The starting design was an antibody Fv set against a gammaproteobacterial porphobilinogen deaminase, with loops from both chains lying across the target's strands. Everything said here about structures and binding was computed, not measured.

Target: MTSEKQLKIETQDCVIAERALNESLDGGCQVPIAGYAEIQSENLTMRGLVGEIDGQHILHHRLQGARHLAAELGKSLAQELLRQGADRILEKLK

Starting design, numbered sequentially along each chain: VH: EVQLVESGGGLVQPGGSLRLSCAASGFTFSDYVMNWVRQAPGKGLEWVGFIMSKEYFGTTEYSTSVKGRFTISRDNSKNTLYLQMNSLRAEDTAVYYCARNEDLYYPDFWGQGTLVTVSS VL: DIQMTQSPSSLSASVGDRVTITCRASSSVSFVHWYQQKPGKAPKLLIYDTNKLQSGVPSRFSGSGSGTDYTLTISSLQPEDFATYYCQQHYSNRLTFGQGTKLEIK

In silico complex, binder last:
């Protein structure tokens, strides 16, 4: 019971972070955004990528933060990718 | 087994140009981000720039101190990293290190460096 | 660019001492890496991702920190630990190093 409950909570925090990334990048269907979150104890590490489908340009970044702030972490990662130029890549896909 | 060997350093006058090479062996060169990092005599480490792996299309980034004057390139078929230095200044005098990133974000293996001296 | 400021710039300590070197970033970063450089040699990675020990590095080395404040600790100083130590960050795909901390052993 304890192990199953702990795993469920950890998965939920990862999903919250990944979803926050996708929503903050205005990620609809067909947008090549990849997010990966991993929990180590009370920390959440997240890596994000934004690329064109043909693979000509890929932006990336990673952040770490408190797992209870998973949504804020995902938003922060999205803001950094946008600052790097993700908005121009996503605009091309419209 | 991993080796990085820099070459091409020497004495050059201000305003001159020089091209450094870094020969890599013992790993799949095209899969790794490669850096140039320099160290002026008696000073600390200063990042010069990097070039991304083939997967990331060889995109480059430069420190503000060298941007517009230095160009990083790689030849994956020759396992060689290059640094083209133009409009050299006295403050560019340093040992120049070639360094590989284990992940995308930090150098995990360094060559022994090559000295560039910019002097009249 | 994010500035990394190390403290102290130099220190002297005895074999067996606990030594702490700090690194402060000008704005929040997520990860800091630590390097050792001995005279006439290339830098060597000690700690990556703030607190992970590189293969072959003695367990007396450890790292910690978050946000703007990071530390490298040597729990029991050995004669071979005299060197200059650098921290490094990579936020926004641009690397900056601290100015270095020279450790001398009495």
């Amino acid at each position: 019971m304890t192990s199953e409950k702990q795993l469920k909570i950890e998965t939920q925090d990862c999903v919250i972070a990944e979803r926050a990334l996708n929503e903050s990048l205005d990620g609809g269907c067909q947008v090549p955004i990849a997010g990966y979150a991993e929990i180590q104890s009370e920390n959440l590490t997240m890596r994000g990528l934004v690329g064109e489908i043909d693979g000509q340009h890929i932006l990336h970044h990673r952040l770490q933060g408190a797992r209870h702030l998973a949504a804020e972490l995902g938003k922060s990662l999205a803001q950094e990718l946008l600052r790097q130029g993700a908005d121009r890549i996503l605009e091309k896909l419209k | 087994e991993v080796q990085l060997v820099e070459s091409g350093g020497g004495l050059v006058q201000p305003g001159g140009s020089l091209r450094l090479s870094c020969a890599a062996s013992g790993f799949t060169f095209s899969d790794y981000v490669m850096n140039w990092v320099r160290q002026a005599p008696g000073k600390g480490l200063e990042w010069v720039g990097f070039i991304m792996s083939k997967e990331y299309f060889g995109t480059t980034e430069y420190s503000t101190s060298v941007k517009g004057r230095f160009t990083i390139s790689r030849d994956n078929s020759k396992n060689t990293l290059y640094l083209q230095m133009n409009s050299l200044r006295a403050e560019d005098t340093a040992v120049y290190y070639c360094a590989r990133n284990e992940d995308l974000y930090y150098p995990d293996f360094w060559g022994q460096g090559t000295l560039v001296t910019v002097s009249s | 660019d994010i500035q990394m400021t190390q403290s102290p710039s130099s220190l002297s300590a005895s074999v067996g001492d606990r030594v702490t070197i700090t690194c402060r970033a000008s704005s929040s970063v997520s990860f800091v890496h630590w390097y050792q450089q001995k005279p006439g040699k290339a830098p060597k990675l000690l700690i990556y991702d703030t607190n992970k020990l590189q293969s072959g590095v003695p367990s007396r080395f450890s790292g910690s920190g978050s946000g703007t404040d990071y530390t490298l600790t040597i729990s029991s100083l050995q004669p071979e630990d005299f060197a200059t130590y650098y921290c490094q960050q990579h936020y926004s795909n641009r690397l900056t190093f601290g100015q270095g901390t020279k450790l001398e052993i009495k």

The heavy chain covered target Leu49, Ile58 and His60, while the light chain followed target His60 through Gln64 and reached a helix at Glu80 and Arg83. Heavy Asp103 paired with target Arg47, and light Asp49 with target Arg62.

The first mutant changed heavy tyrosine 105 to methionine and light tyrosine 91 to leucine. The former had touched target His60 and Arg62, the latter His61 and Leu63. It ranked worse and was dropped. No reliable pose emerged, leaving the cause unclear.

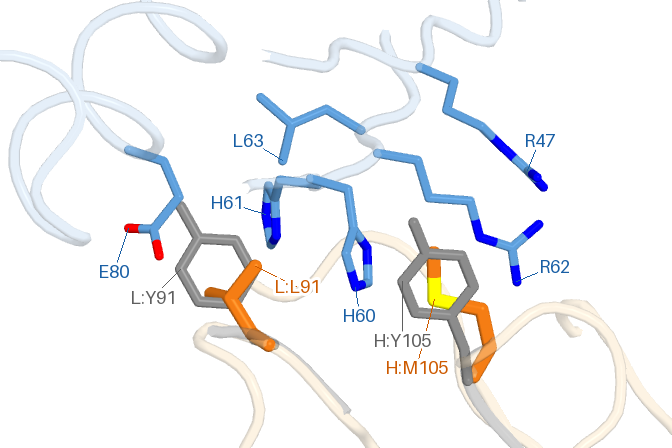
Heavy Tyr105 to methionine and light Tyr91 to leucine, overlaid on the earlier pose near target His60 to Leu63, with old side chains gray, new ones orange and target residues blue. The close-ups each come from a single predicted structure, whose polar contacts are dashed; the discussion ignores those that don't recur across predictions.

Heavy tyrosine 105 to aspartate replaced the ring that hydrogen-bonded to target His60 and lay against Arg62. This came out ahead in the prediction and became the incumbent. The aspartate bridged target Arg47 and Arg62, suggesting that charge pairing outweighed the lost packing.

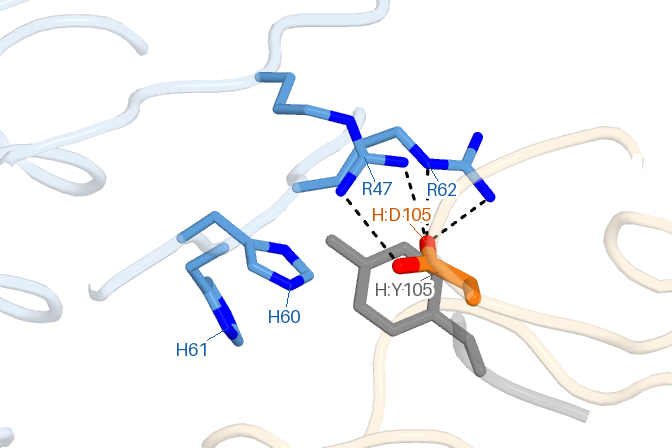
Heavy Tyr105 to aspartate, with target Arg47, His60 and Arg62.

Heavy tyrosine 56 to glutamate came with heavy threonine 59 to isoleucine. The tyrosine had covered target Leu49 and Ile58; the threonine had hydrogen-bonded to the Gly55 backbone. The pair ranked far worse and was discarded. Its placement was uncertain, but charge on a hydrophobic patch and a lost hydroxyl could both have hurt.

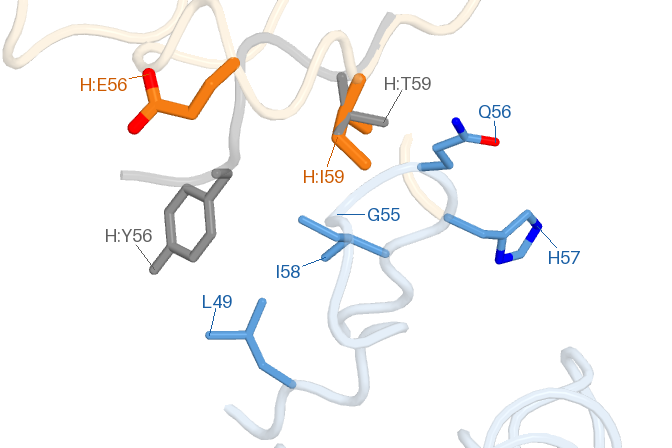
Heavy Tyr56 to glutamate and Thr59 to isoleucine, overlaid on the earlier pose near target Leu49, Gly55 and Ile58.

Next came heavy phenylalanine 50 to tyrosine and light tyrosine 91 to threonine. The phenylalanine had no steady contact, whereas the tyrosine now touched target His61, Glu80 and Arg83. The predicted effect was positive, and both were kept. Heavy Tyr50 hydrogen-bonded to target His60, as did light Asn93 through that residue's backbone; light Thr91 retained only target His61. Better anchoring at His60 may have offset the lost helix contacts.

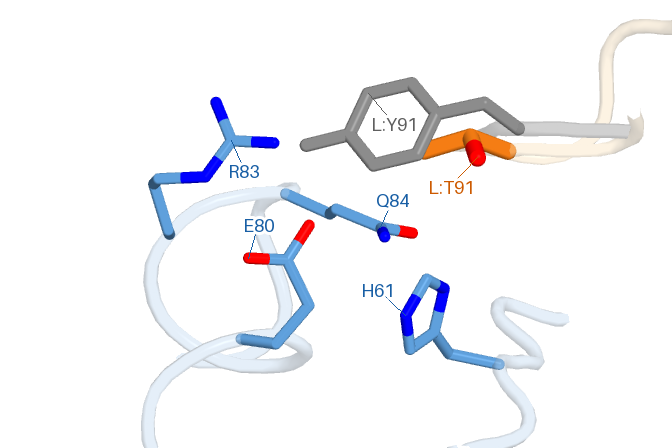
Light Tyr91 to threonine, with target His61, Glu80 and Arg83.

Light phenylalanine 31 to aspartate and light serine 92 to glutamine altered residues resting on target Arg62 through Gln64 and on Gln84, respectively. The mutant fell far behind in the prediction and was set aside. It had no dependable pose; losing the ring's broad packing was one plausible cause.

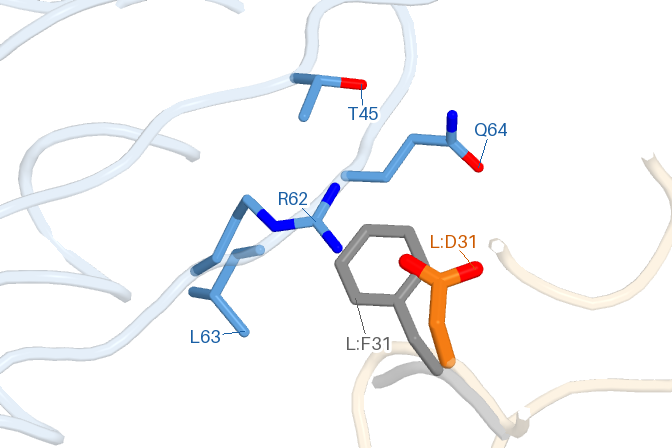
Light Phe31 to aspartate, overlaid on the earlier pose near target Arg62, Leu63 and Gln64.

Heavy tyrosine 56 to asparagine changed only the residue covering target Leu49 and Ile58. It ranked lower, so tyrosine stayed. Asparagine scarcely reached either residue and was probably too short and polar for this patch.

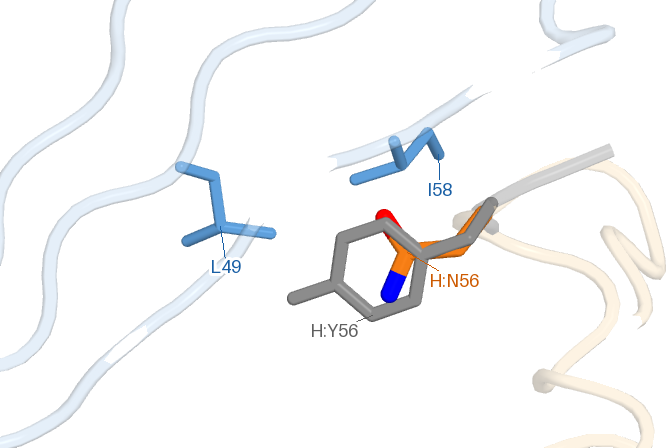
Heavy Tyr56 to asparagine, with target Leu49 and Ile58.

Heavy leucine 104 to isoleucine reshaped a side chain lying against target Arg47 and His60. The ranking hardly moved, and leucine remained. Isoleucine made the same contacts, while a salt bridge gained and a hydrogen bond lost elsewhere may have balanced out.

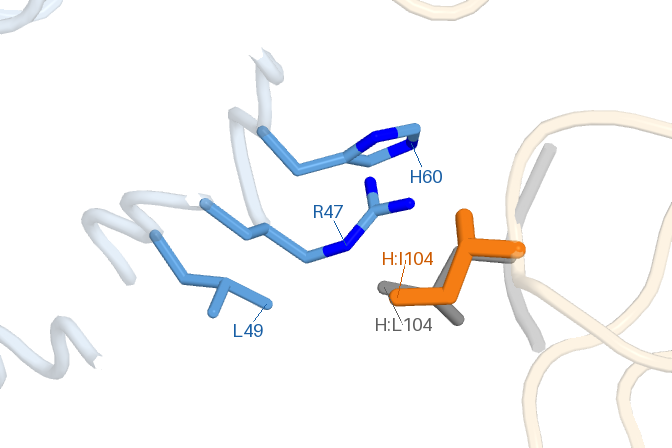
Heavy Leu104 to isoleucine, with target Arg47 and His60.

Heavy leucine 104 to tyrosine was combined with heavy aspartate 105 to tryptophan, replacing the packing on target Arg47 and His60 and the salt bridges to Arg47 and Arg62. This was predicted to destabilize the complex greatly and was rejected. No trustworthy pose resulted, though crowding and lost charge pairing were likely contributors.

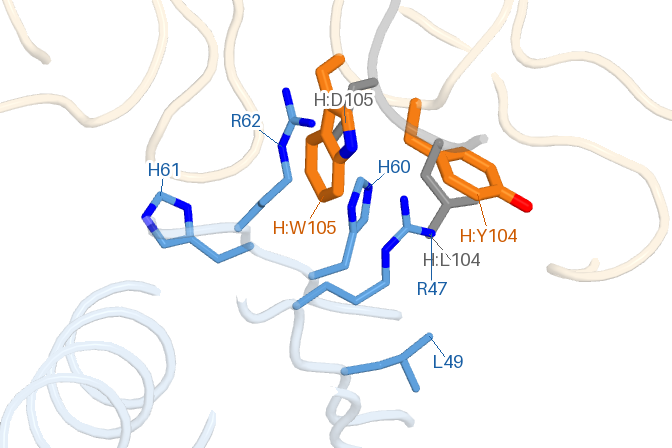
Heavy Leu104 to tyrosine and Asp105 to tryptophan, with target Arg47, His60 and Arg62.

Light phenylalanine 31 to leucine and light aspartate 49 to serine changed the ring along target Arg62 through Gln64 and a salt-bridge partner of Arg62. The incumbent held, as the mutant ranked far lower. It could not be placed reliably, and either loss might have been responsible.

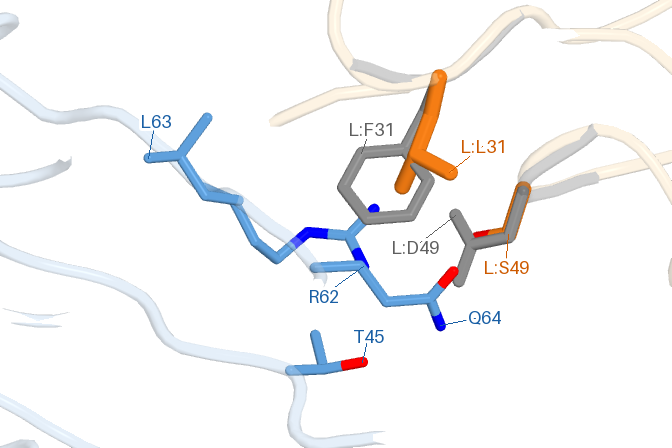
Light Phe31 to leucine and Asp49 to serine, overlaid on the earlier pose near target Arg62 to Gln64.

Heavy tyrosine 56 to leucine, over target Leu49 and Ile58, accompanied light asparagine 93 to valine, whose amide had hydrogen-bonded to target Ile58 and His60. The predicted effect was negative, and neither was kept. Leucine preserved the hydrophobic contacts, but valine merely leaned on target Leu59, making the lost hydrogen bonds the likelier cost.

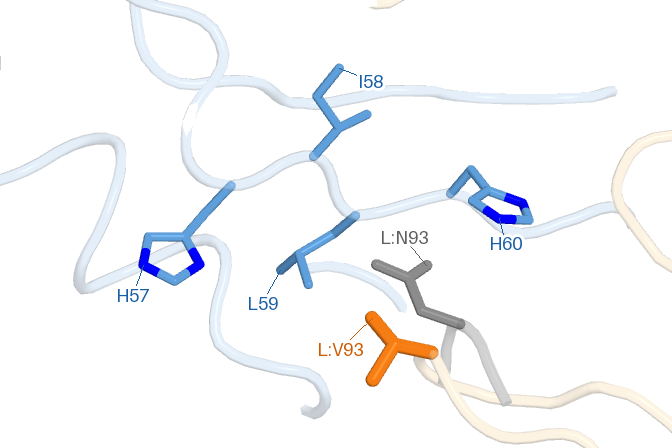
Light Asn93 to valine, with target Ile58, Leu59 and His60.

Heavy aspartate 105 to serine and light threonine 91 to aspartate changed the partner of target Arg47 and Arg62 and a contact with His61. The mutant ranked worse and was dropped. Serine hydrogen-bonded only to target Arg47, and a new bond from the light Asp91 backbone to target His61 apparently could not offset the lost salt bridges and neighboring contacts.

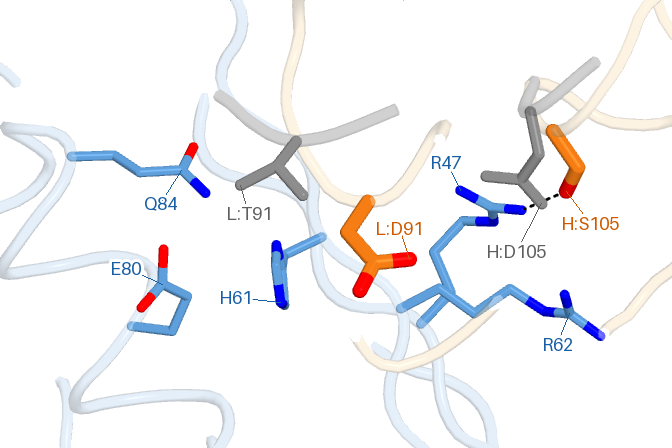
Heavy Asp105 to serine and light Thr91 to aspartate, with target Arg47, His61 and Arg62.

Light serine 30 to aspartate was paired with light histidine 90 to phenylalanine. The serine had touched target Leu63 and the Arg62 backbone, the histidine His60. Predicted to stabilize the complex, this became the incumbent. The aspartate hydrogen-bonded to target His61, the phenylalanine stayed against His60, and heavy Asp103 gained a salt bridge to target Arg62. Any of these could have helped.

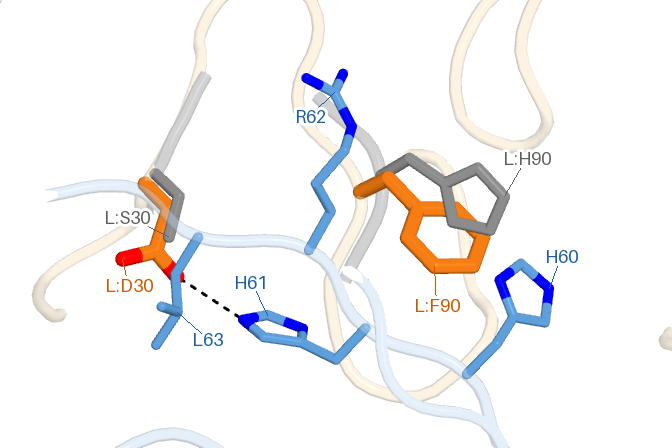
Light Ser30 to aspartate and His90 to phenylalanine, with target His60 to Leu63.

Heavy valine 33 to glutamate and heavy leucine 104 to threonine changed a residue without steady contact and one against target Arg47 and His60. The pair ranked higher and was carried forward. Both only grazed the target, and salt bridges from heavy Asp103 to target Arg62 and heavy Asp105 to target Arg47 disappeared. The contacts did not explain the gain, although extra negative charge near the arginines might.

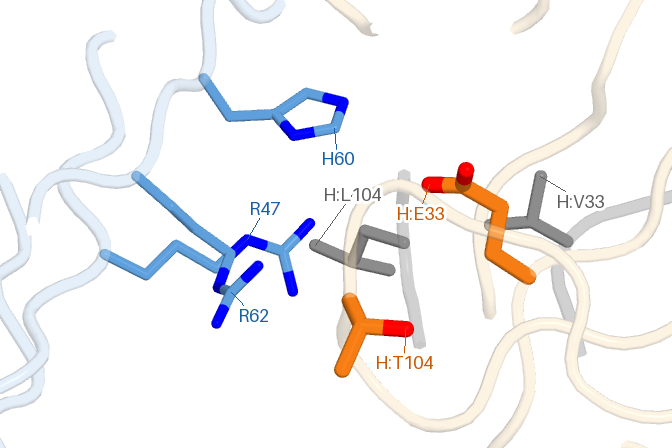
Heavy Val33 to glutamate and Leu104 to threonine, with target Arg47, His60 and Arg62.

Heavy asparagine 101 to aspartate and heavy glutamate 102 to tyrosine involved residues with no steady target contact. The prediction came out about level, and the incumbent stood. Neither new residue settled on the target; hydrogen bonds gained nearby perhaps offset the lost bridge between heavy Asp105 and target Arg62.

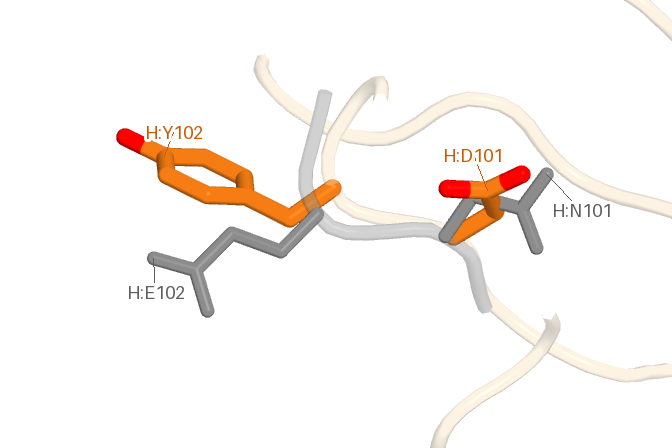
Heavy Asn101 to aspartate and Glu102 to tyrosine, with no target residue close enough to draw.

Heavy threonine 104 to isoleucine and light threonine 91 to serine changed residues that brushed target Arg47 and Arg62, and His61 and the helix, respectively. This ranked lower and was not kept. Isoleucine packed on target His60, heavy Asp103 regained target Arg62, and serine remained peripheral, so the contacts offered no clear explanation.

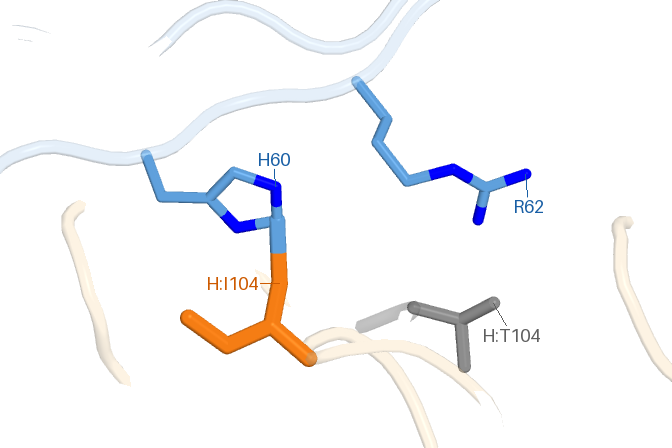
Heavy Thr104 to isoleucine, with target His60 and Arg62.

The best design carried heavy Glu33, Tyr50, Thr104 and Asp105 with light Asp30, Phe90 and Thr91. It ranked far better than the start, with a confidently predicted interface.

Final design: VH: EVQLVESGGGLVQPGGSLRLSCAASGFTFSDYEMNWVRQAPGKGLEWVGYIMSKEYFGTTEYSTSVKGRFTISRDNSKNTLYLQMNSLRAEDTAVYYCARNEDTDYPDFWGQGTLVTVSS VL: DIQMTQSPSSLSASVGDRVTITCRASSSVDFVHWYQQKPGKAPKLLIYDTNKLQSGVPSRFSGSGSGTDYTLTISSLQPEDFATYYCQQFTSNRLTFGQGTKLEIK

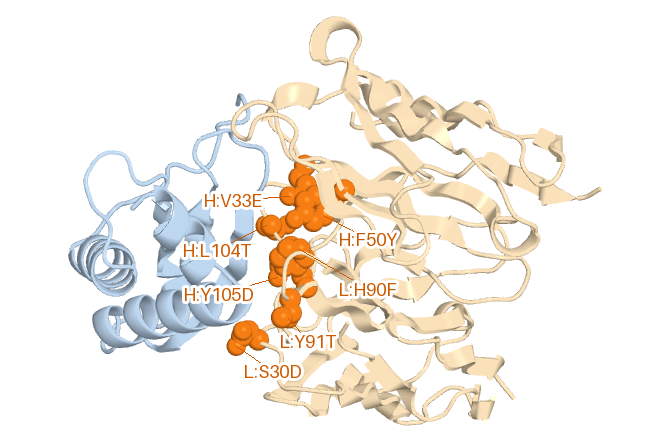
The final complex, target pale blue and binder pale orange, with changed side chains as orange spheres.

Overall, the predictions favored carboxylates facing target Arg47 and Arg62, supplied by heavy Asp103, heavy Asp105 and light Asp49. Around target His60 and His61, they favored designs with hydrogen bonds from heavy Tyr50, light Asn93 and light Asp30, plus packing from light Phe90. They preferred a large hydrophobic face at heavy 56, over target Leu49 and Ile58, and probably an aromatic ring at light 31, along target Arg62 through Gln64. Threonine sufficed at heavy 104 and light 91. The changes to avoid were short or charged polar residues at heavy 56 and, judging from paired mutations, bulky rings at both heavy 104 and 105, or loss of the arginine-facing acids or the light Asn93 amide.